# Fitting a nanobody to a head-tail adaptor protein

An aromatic phenylalanine ring sits on a strand of this head-tail adaptor protein, with valine, leucine, threonine and arginine side chains sharing the site. What should a 117-residue nanobody offer such a surface?

Target sequence: MLGTETVVVAGDFVRDEDGKVTQSAGIGPVAGCQVQPLTSQELVERGRSATDDAVRVLLPITDGITRDSLLVVRGVTYQIDGNPQPYVDPDDPELSGYDIEATRREG

Starting nanobody: QVQLVESGGGLVQSGDSLRLSCTASGRSISGFLMGWYRQAPGKRRELVADIEADGTAYYADSVKGRFTISRDNTKDTVYLQMNSLKPEDTAVYYCNAIDYPRVEQYWGKGTQVTVSS

Co-folded model of the target and the binder:
Amino acid sequence: MLGTETVVVAGDFVRDEDGKVTQSAGIGPVAGCQVQPLTSQELVERGRSATDDAVRVLLPITDGITRDSLLVVRGVTYQIDGNPQPYVDPDDPELSGYDIEATRREG
Amino acid sequence: QVQLVESGGGLVQSGDSLRLSCTASGRSISGFLMGWYRQAPGKRRELVADIEADGTAYYADSVKGRFTISRDNTKDTVYLQMNSLKPEDTAVYYCNAIDYPRVEQYWGKGTQVTVSS
């Protein structure tokens, strides 16, 4: 278990070729997550504004998570930055999971 | 929390017009995708029309040219003008709101539209 927070992994709303809006399938609530705000120093190191609302989310190994998934943390929706990369901790398998950076989706 | 309340439904004759309204409360709808769906007895709920925050509208083929969706963000209200009504338009009409940033969807309780031949 990476932490004690539950993060909802949601599907996004998309408009198809016929003009219809559908929501892709989400995964739902994922328990055992840890959420860490990115610091101002970390944001600057990535060439970003020090005031951006971005997080690092540690999630357990979760089938179906993709770069197009959305992470909802405490009611705030974050868009995943880059591709989710799984990590397996060789010394403590319960620390295995995804280390995902995500940026708050603007309204 | 967003609540949607539909109004303007009723019983009309084939060829008549009706205007449906949907008023939102709780939060502004200015950034939402707003839409009208309908469900006839024994059928699946189907999209009638929706309208993006920028005013771009989409219509089901069965209603193109007869129905017009519009929005007034200052009143948090979306409208469906239904002209040249047919008995096949008989259904409960539901207002729908999609809050893209929060990945949330809201539904009204619906308003009945009945078109007699």

All structures and outcomes here are computed, and none has been measured. Numbering runs sequentially along each chain, without an antibody scheme. Substitutions are always in the nanobody, whose binding loops are CDR1, CDR2 and CDR3. Each mutant is compared with the parent sequence, the best design so far.

## 1. What do threonine and leucine do in CDR3?

We start with threonine in place of Tyr100 and leucine in place of Arg102. Tyr100 rests on target Phe13 and makes a backbone hydrogen bond to target Arg105, while Arg102 makes one to target Thr77.

Prediction: The mutant underperforms in silico and has no reliable pose. Lost ring packing or lost charge could be responsible.

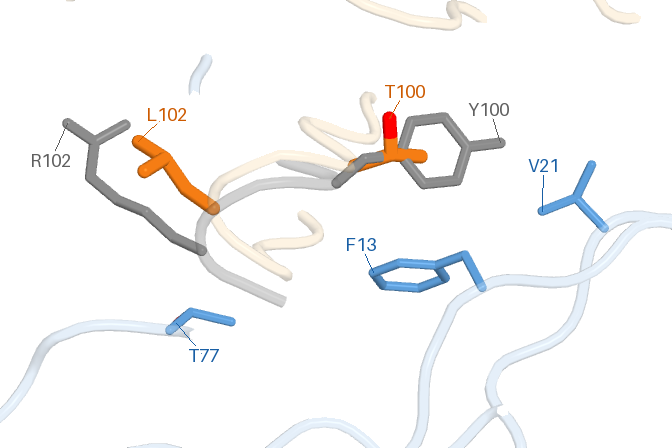
Thr100 and Leu102 with target Phe13, Val21 and Thr77, showing old side chains in gray, new ones in orange and target residues in blue. Each close-up shows one of several predicted models, with close polar atoms joined by dashes; only those that persist from model to model count as bonds in the text.

## 2. How does a ring in CDR1 fare?

Tyrosine in place of Leu33, which contacts target Val21, comes with threonine in place of Arg102, the partner of target Thr77.

Prediction: The pair is expected to impair binding, leaving the pose uncertain. Tyrosine may be too bulky here, though the arginine is also gone.

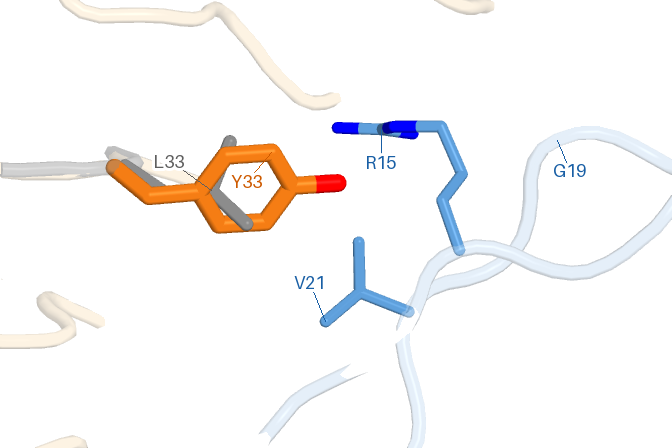
Tyr33, overlaid on the parent pose, with target Arg15, Gly19 and Val21.

## 3. What about a larger ring at position 100?

This mutant has tryptophan in place of Tyr100, beside target Phe13, and serine in place of Arg102, beside target Thr77.

Prediction: The modelled interface deteriorates and cannot be placed reliably. Keeping an aromatic ring is not enough in this pairing.

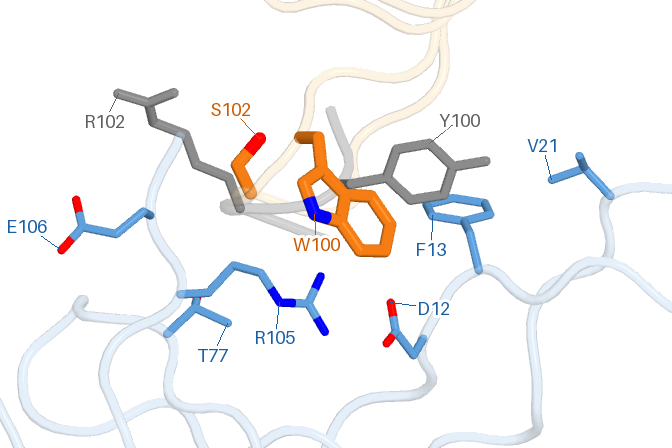
Trp100 and Ser102 with target Phe13, Thr77 and Arg105.

## 4. What happens when aromatic bulk moves?

Here we have threonine in place of Tyr58, proline in place of Tyr100 and tryptophan in place of Glu104. Tyr58 in CDR2 lies against target Gly19, Tyr100 meets target Phe13, and Glu104 only grazes that ring.

Prediction: The combination is predicted to be harmful, with no settled pose. Two packing rings disappear, and proline may distort CDR3.

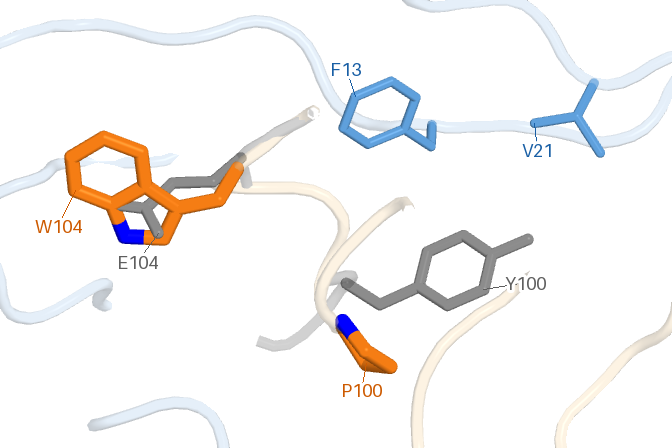
Trp104 and Pro100, overlaid on the parent pose, with target Phe13 and Val21.

## 5. What if an acid becomes an amide?

Asparagine in place of Asp50 joins phenylalanine in place of Leu33 and glycine in place of Tyr58. The old residues respectively form a salt bridge with target Arg15, touch target Val21 and cover target Gly19.

Prediction: This mutant underperforms in silico, its position unclear. Neutral asparagine cannot form a salt bridge, one plausible cost among three changes.

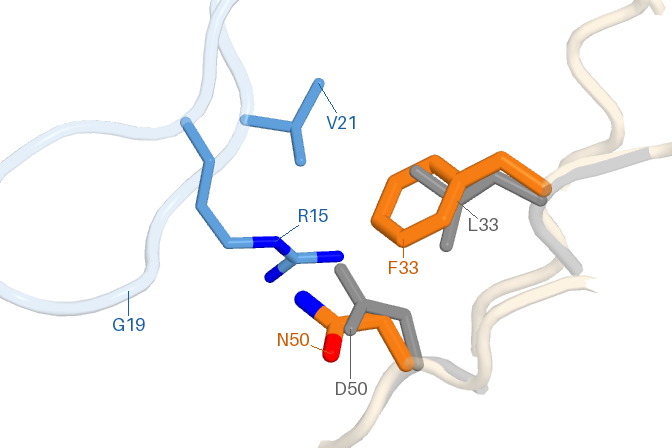
Phe33 and Asn50, overlaid on the parent pose, with target Arg15, Gly19 and Val21.

## 6. How does shifting charge play out?

Glutamine in place of Glu52 accompanies arginine in place of Val103. Glu52 also pairs with target Arg15, and Val103 nestles among target Phe13, Leu70 and Thr77.

Prediction: Binding is predicted to suffer, and no dependable pose emerges. Charge probably suits that largely nonpolar patch poorly, and a salt bridge is sacrificed too.

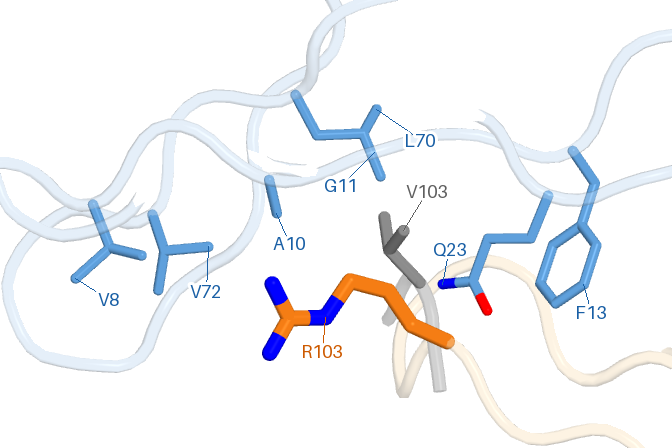
Arg103 with target Phe13, Leu70 and Val72.

## 7. What do glutamine and glycine bring?

Next come glutamine in place of Leu33 and glycine in place of Tyr100, which pack against target Val21 and Phe13 respectively.

Prediction: The modelled interface deteriorates, leaving contacts unresolved. Glycine offers no side chain for packing and may loosen the loop.

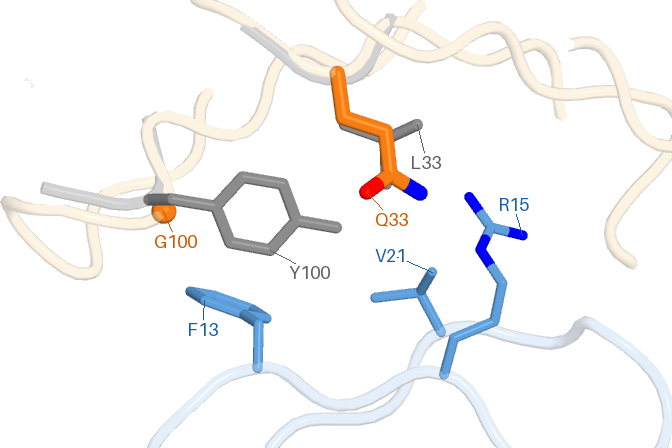
Gln33 and Gly100, overlaid on the parent pose, with target Phe13, Arg15 and Val21.

## 8. What about tyrosine at position 98?

Glutamine in place of Leu33 returns, with tyrosine in place of Ile98 and alanine in place of Pro101. Leu33 touches target Val21, and Ile98 target Phe13. Pro101 leans on target Glu106 and Gly107 and makes a backbone hydrogen bond to target Thr77.

Prediction: The trio is predicted to impair binding, without a trustworthy pose. Tyrosine might crowd target Phe13, but no substitution can be singled out.

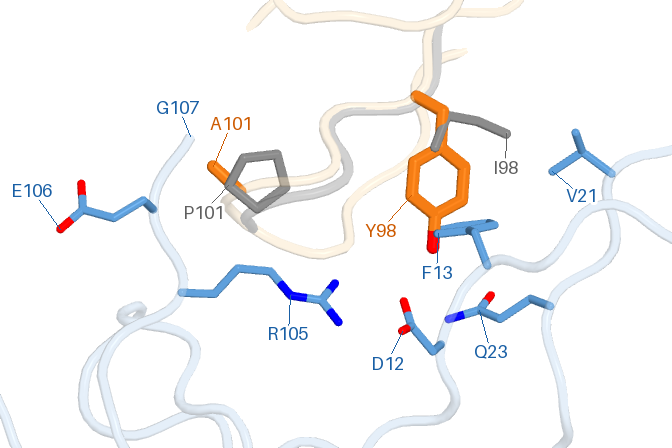
Ala101 and Tyr98, overlaid on the parent pose, with target Phe13, Glu106 and Gly107.

## 9. How does a polar CDR3 tip behave?

We try histidine in place of Tyr100, glutamine in place of Pro101 and alanine in place of Glu104. Tyr100 contacts target Phe13 and Arg105, Pro101 contacts target Thr77, Glu106 and Gly107, and Glu104 skims target Phe13.

Prediction: The changes are predicted to be roughly harmless, and the parent sequence stays. The pose is uncertain, so contacts cannot explain the tie.

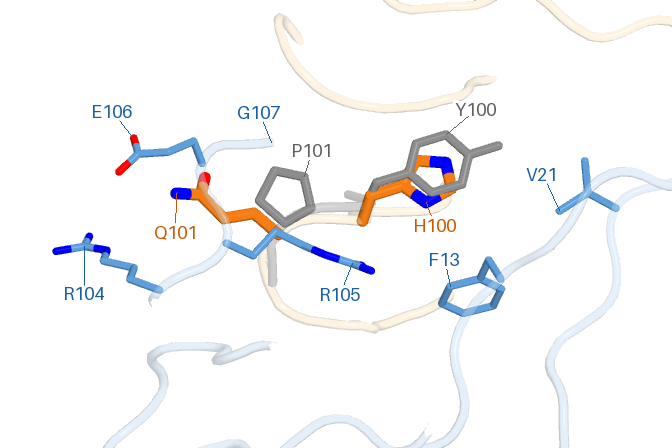
Gln101 and His100 with target Phe13, Glu106 and Gly107.

## 10. What if the ring moves two residues along?

Asparagine in place of Tyr100, next to target Phe13, is paired with phenylalanine in place of Arg102, next to target Thr77.

Prediction: The mutant underperforms in silico and lacks a clear pose. The new ring apparently does not compensate for what is removed.

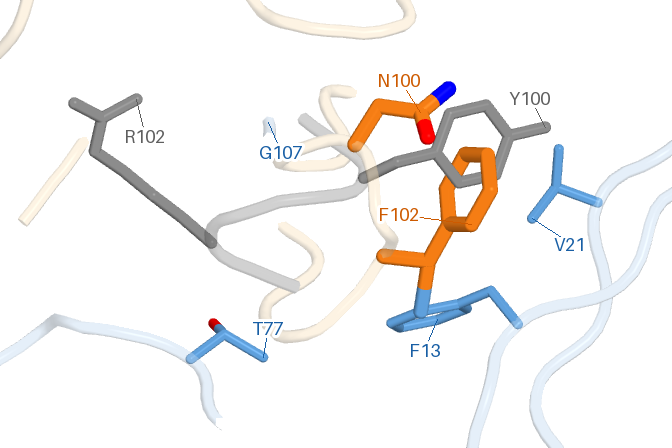
Asn100 and Phe102 with target Phe13, Thr77 and Gly107.

## 11. What do two similar side chains change?

This time it is leucine in place of Val103 and glutamate in place of Gln105. Valine contacts target Phe13, Leu70 and Thr77, and glutamine contacts target Phe13.

Prediction: The modelled interface improves, making this the parent sequence. Leu103 keeps all three partners and may fill the patch more fully, while Glu105 merely brushes target Val21.

Framework Tyr37 now packs against target Lys20, and Leu47 against target Gly19 and Lys20, while Tyr100 loses its bond to target Arg105. The whole nanobody may have shifted, and the two substitutions share the credit.

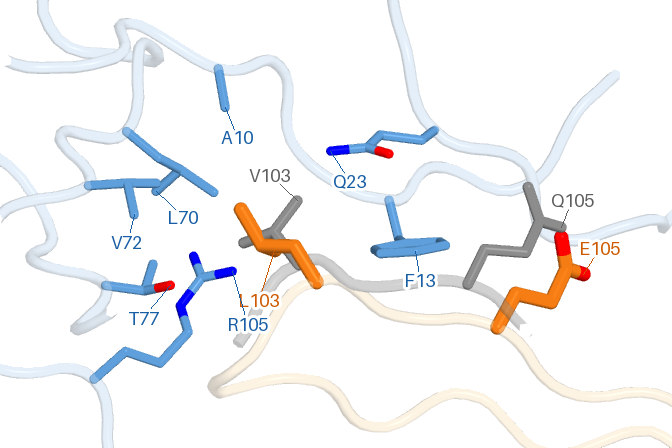
Leu103 and Glu105 with target Phe13, Leu70 and Thr77.

## 12. How does methionine compare at position 103?

Methionine in place of Leu103 comes with leucine in place of Tyr58 and tyrosine in place of Glu105. Leu103 meets target Phe13, Leu70 and Thr77, Tyr58 now covers target Arg15 and Gly19, and Glu105 grazes target Val21.

Prediction: The modelled interface deteriorates sharply, with no stable placement. Staying hydrophobic may not suffice when packing shapes change.

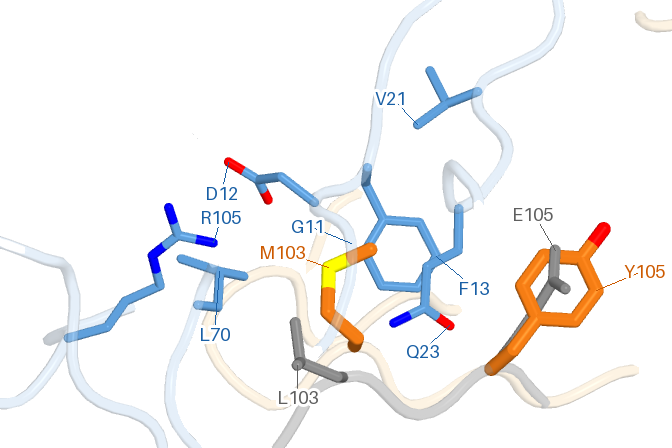
Met103 and Tyr105, overlaid on the parent pose, with target Phe13, Val21 and Leu70.

## 13. What does trimming two side chains do?

We put glycine in place of Leu33, which touches target Val21, and alanine in place of Pro101, which contacts target Thr77, Glu106 and Gly107.

Prediction: The pair is predicted to improve binding, and both are carried forward. Gly33 has no steady contact, and Ala101 retains only the backbone bond to target Thr77. The lost contacts do not explain the gain, though less bulk might allow closer seating.

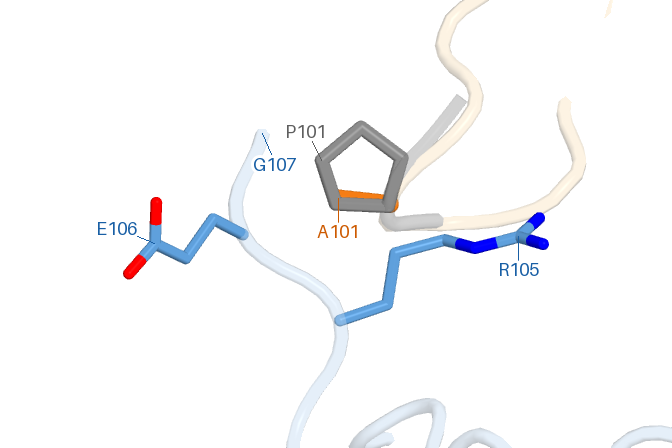
Ala101 with target Arg105, Glu106 and Gly107.

## 14. What about proline beside an acid?

Proline in place of Ala101 accompanies glutamate in place of Arg102. Ala101 bonds to target Thr77, which Arg102 now scarcely reaches.

Prediction: The pair is predicted to be very harmful, and the pose becomes uncertain. Earlier parents accommodate proline, which casts suspicion on the charge reversal, perhaps through repulsion from target Glu106.

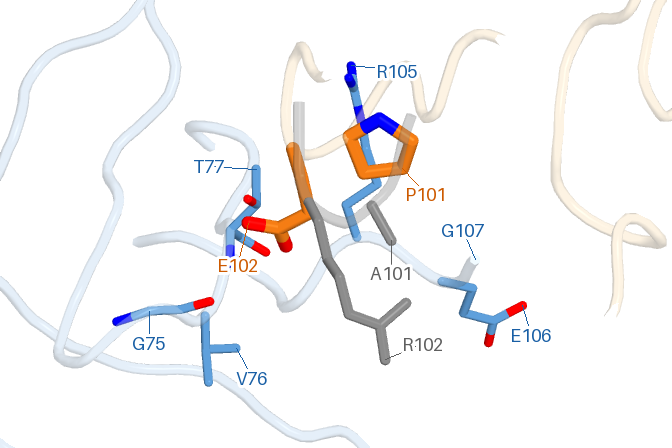
Pro101 and Glu102, overlaid on the parent pose, with target Thr77, Arg105 and Glu106.

## 15. What do hydroxyls do at the periphery?

This mutant carries serine in place of Gly31, serine in place of Ala53 and threonine in place of Ala57. Gly31 in CDR1 grazes target Gly107, and neither CDR2 alanine has a steady contact.

Prediction: It outperforms in silico and becomes the parent sequence. Ser31 packs against target Gly107, while Ser53 and Thr57 still have no steady partner. The added contact may help, as may changes in loop shape.

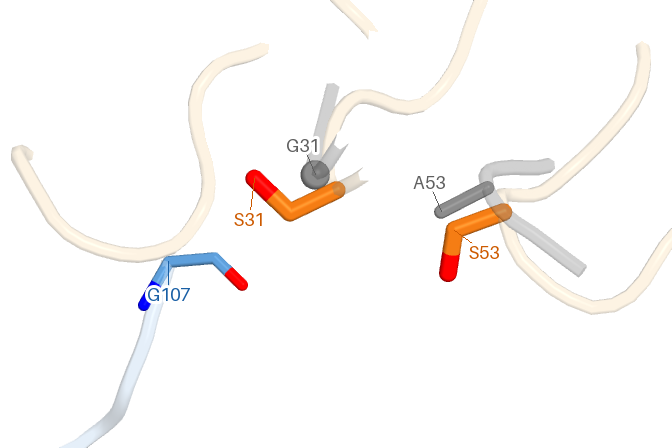
Ser31 and Ser53 with target Gly107.

## 16. How does proline fare alongside two subtle changes?

Proline in place of Leu103 joins aspartate in place of Glu52 and phenylalanine in place of Tyr100. Leu103 contacts target Phe13, Leu70 and Thr77, Glu52 now only skims target Arg15, and Tyr100 rests on target Phe13.

Prediction: Predicted binding is severely impaired, with no credible pose. Proline is the likeliest cause, since it shortens the side chain and constrains the backbone.

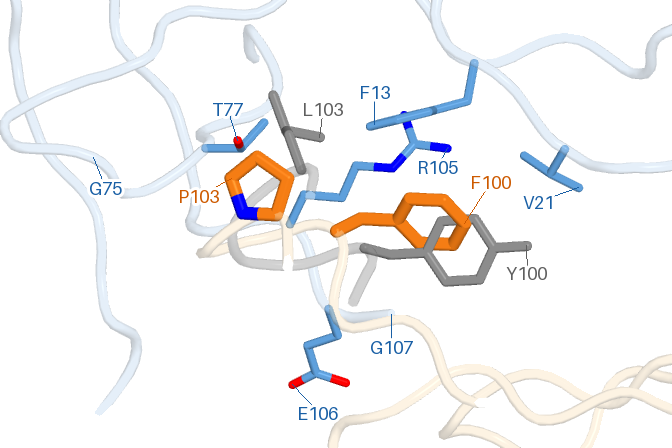
Phe100 and Pro103 with target Phe13, Val21 and Thr77.

## 17. What if position 101 shrinks again?

Glycine in place of Ala101, bonded to target Thr77, comes with asparagine in place of Glu105, which brushes target Val21.

Prediction: The mutant underperforms in silico. Yet Gly101 keeps the bond, Asn105 packs against target Phe13, and Tyr100 gains target Gly107. Contacts do not account for the decline, though added flexibility might.

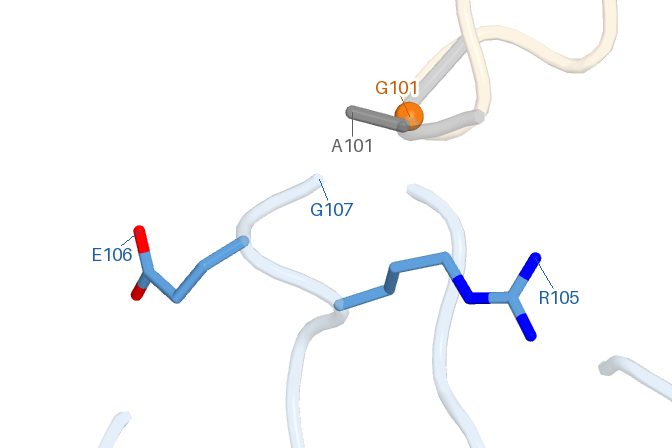
Gly101 with target Arg105, Glu106 and Gly107.

## 18. What if a ring moves from CDR3 to CDR1?

Here are phenylalanine in place of Ser31, against target Gly107, and leucine in place of Tyr100, against target Phe13.

Prediction: The modelled interface deteriorates badly and cannot be located with confidence. Crowding at position 31 and lost aromatic packing are both plausible.

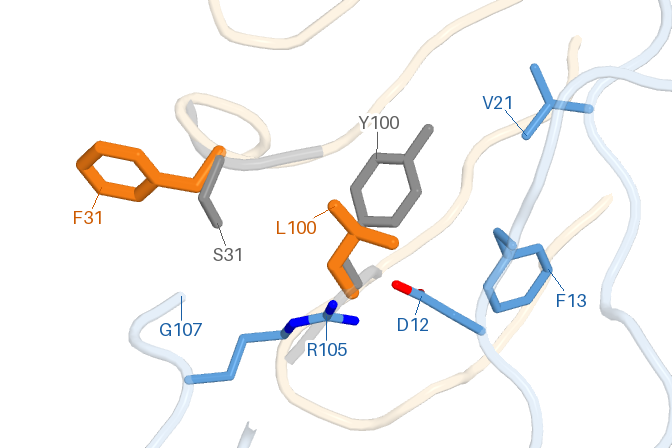
Leu100 and Phe31, overlaid on the parent pose, with target Phe13 and Gly107.

## What this target wants

Mutant 15 is the best overall, with Ser31, Gly33, Ser53, Thr57, Ala101, Leu103 and Glu105. It far outperforms the start in silico, although its modelled interface is only moderately confident.

Final nanobody: QVQLVESGGGLVQSGDSLRLSCTASGRSISSFGMGWYRQAPGKRRELVADIESDGTTYYADSVKGRFTISRDNTKDTVYLQMNSLKPEDTAVYYCNAIDYARLEEYWGKGTQVTVSS

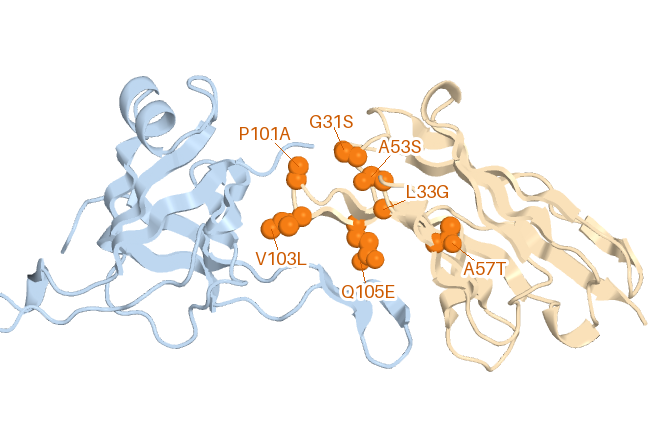
The final complex, with the target in pale blue, the nanobody in pale orange and side chains that differ from the start as orange spheres.

The predictions favor surrounding target Phe13 with hydrophobic CDR3 side chains: Ile98, which also reaches target Val21, aromatic Tyr100, and Leu103, which also meets target Leu70 and Thr77. Small Ala101 holds a backbone hydrogen bond to target Thr77.

Around that core, they favor acidic Asp50 opposite target Arg15, the Tyr58 ring over target Arg15 and Gly19, framework Tyr37 and Leu47 against target Lys20, and small residues at nanobody positions 31 and 33.

They argue against bulk at those CDR1 positions, charge or proline at 103, neutralizing Asp50, and replacing Arg102 or Tyr100. Since every mutant combines substitutions, these preferences are inferences about individual positions.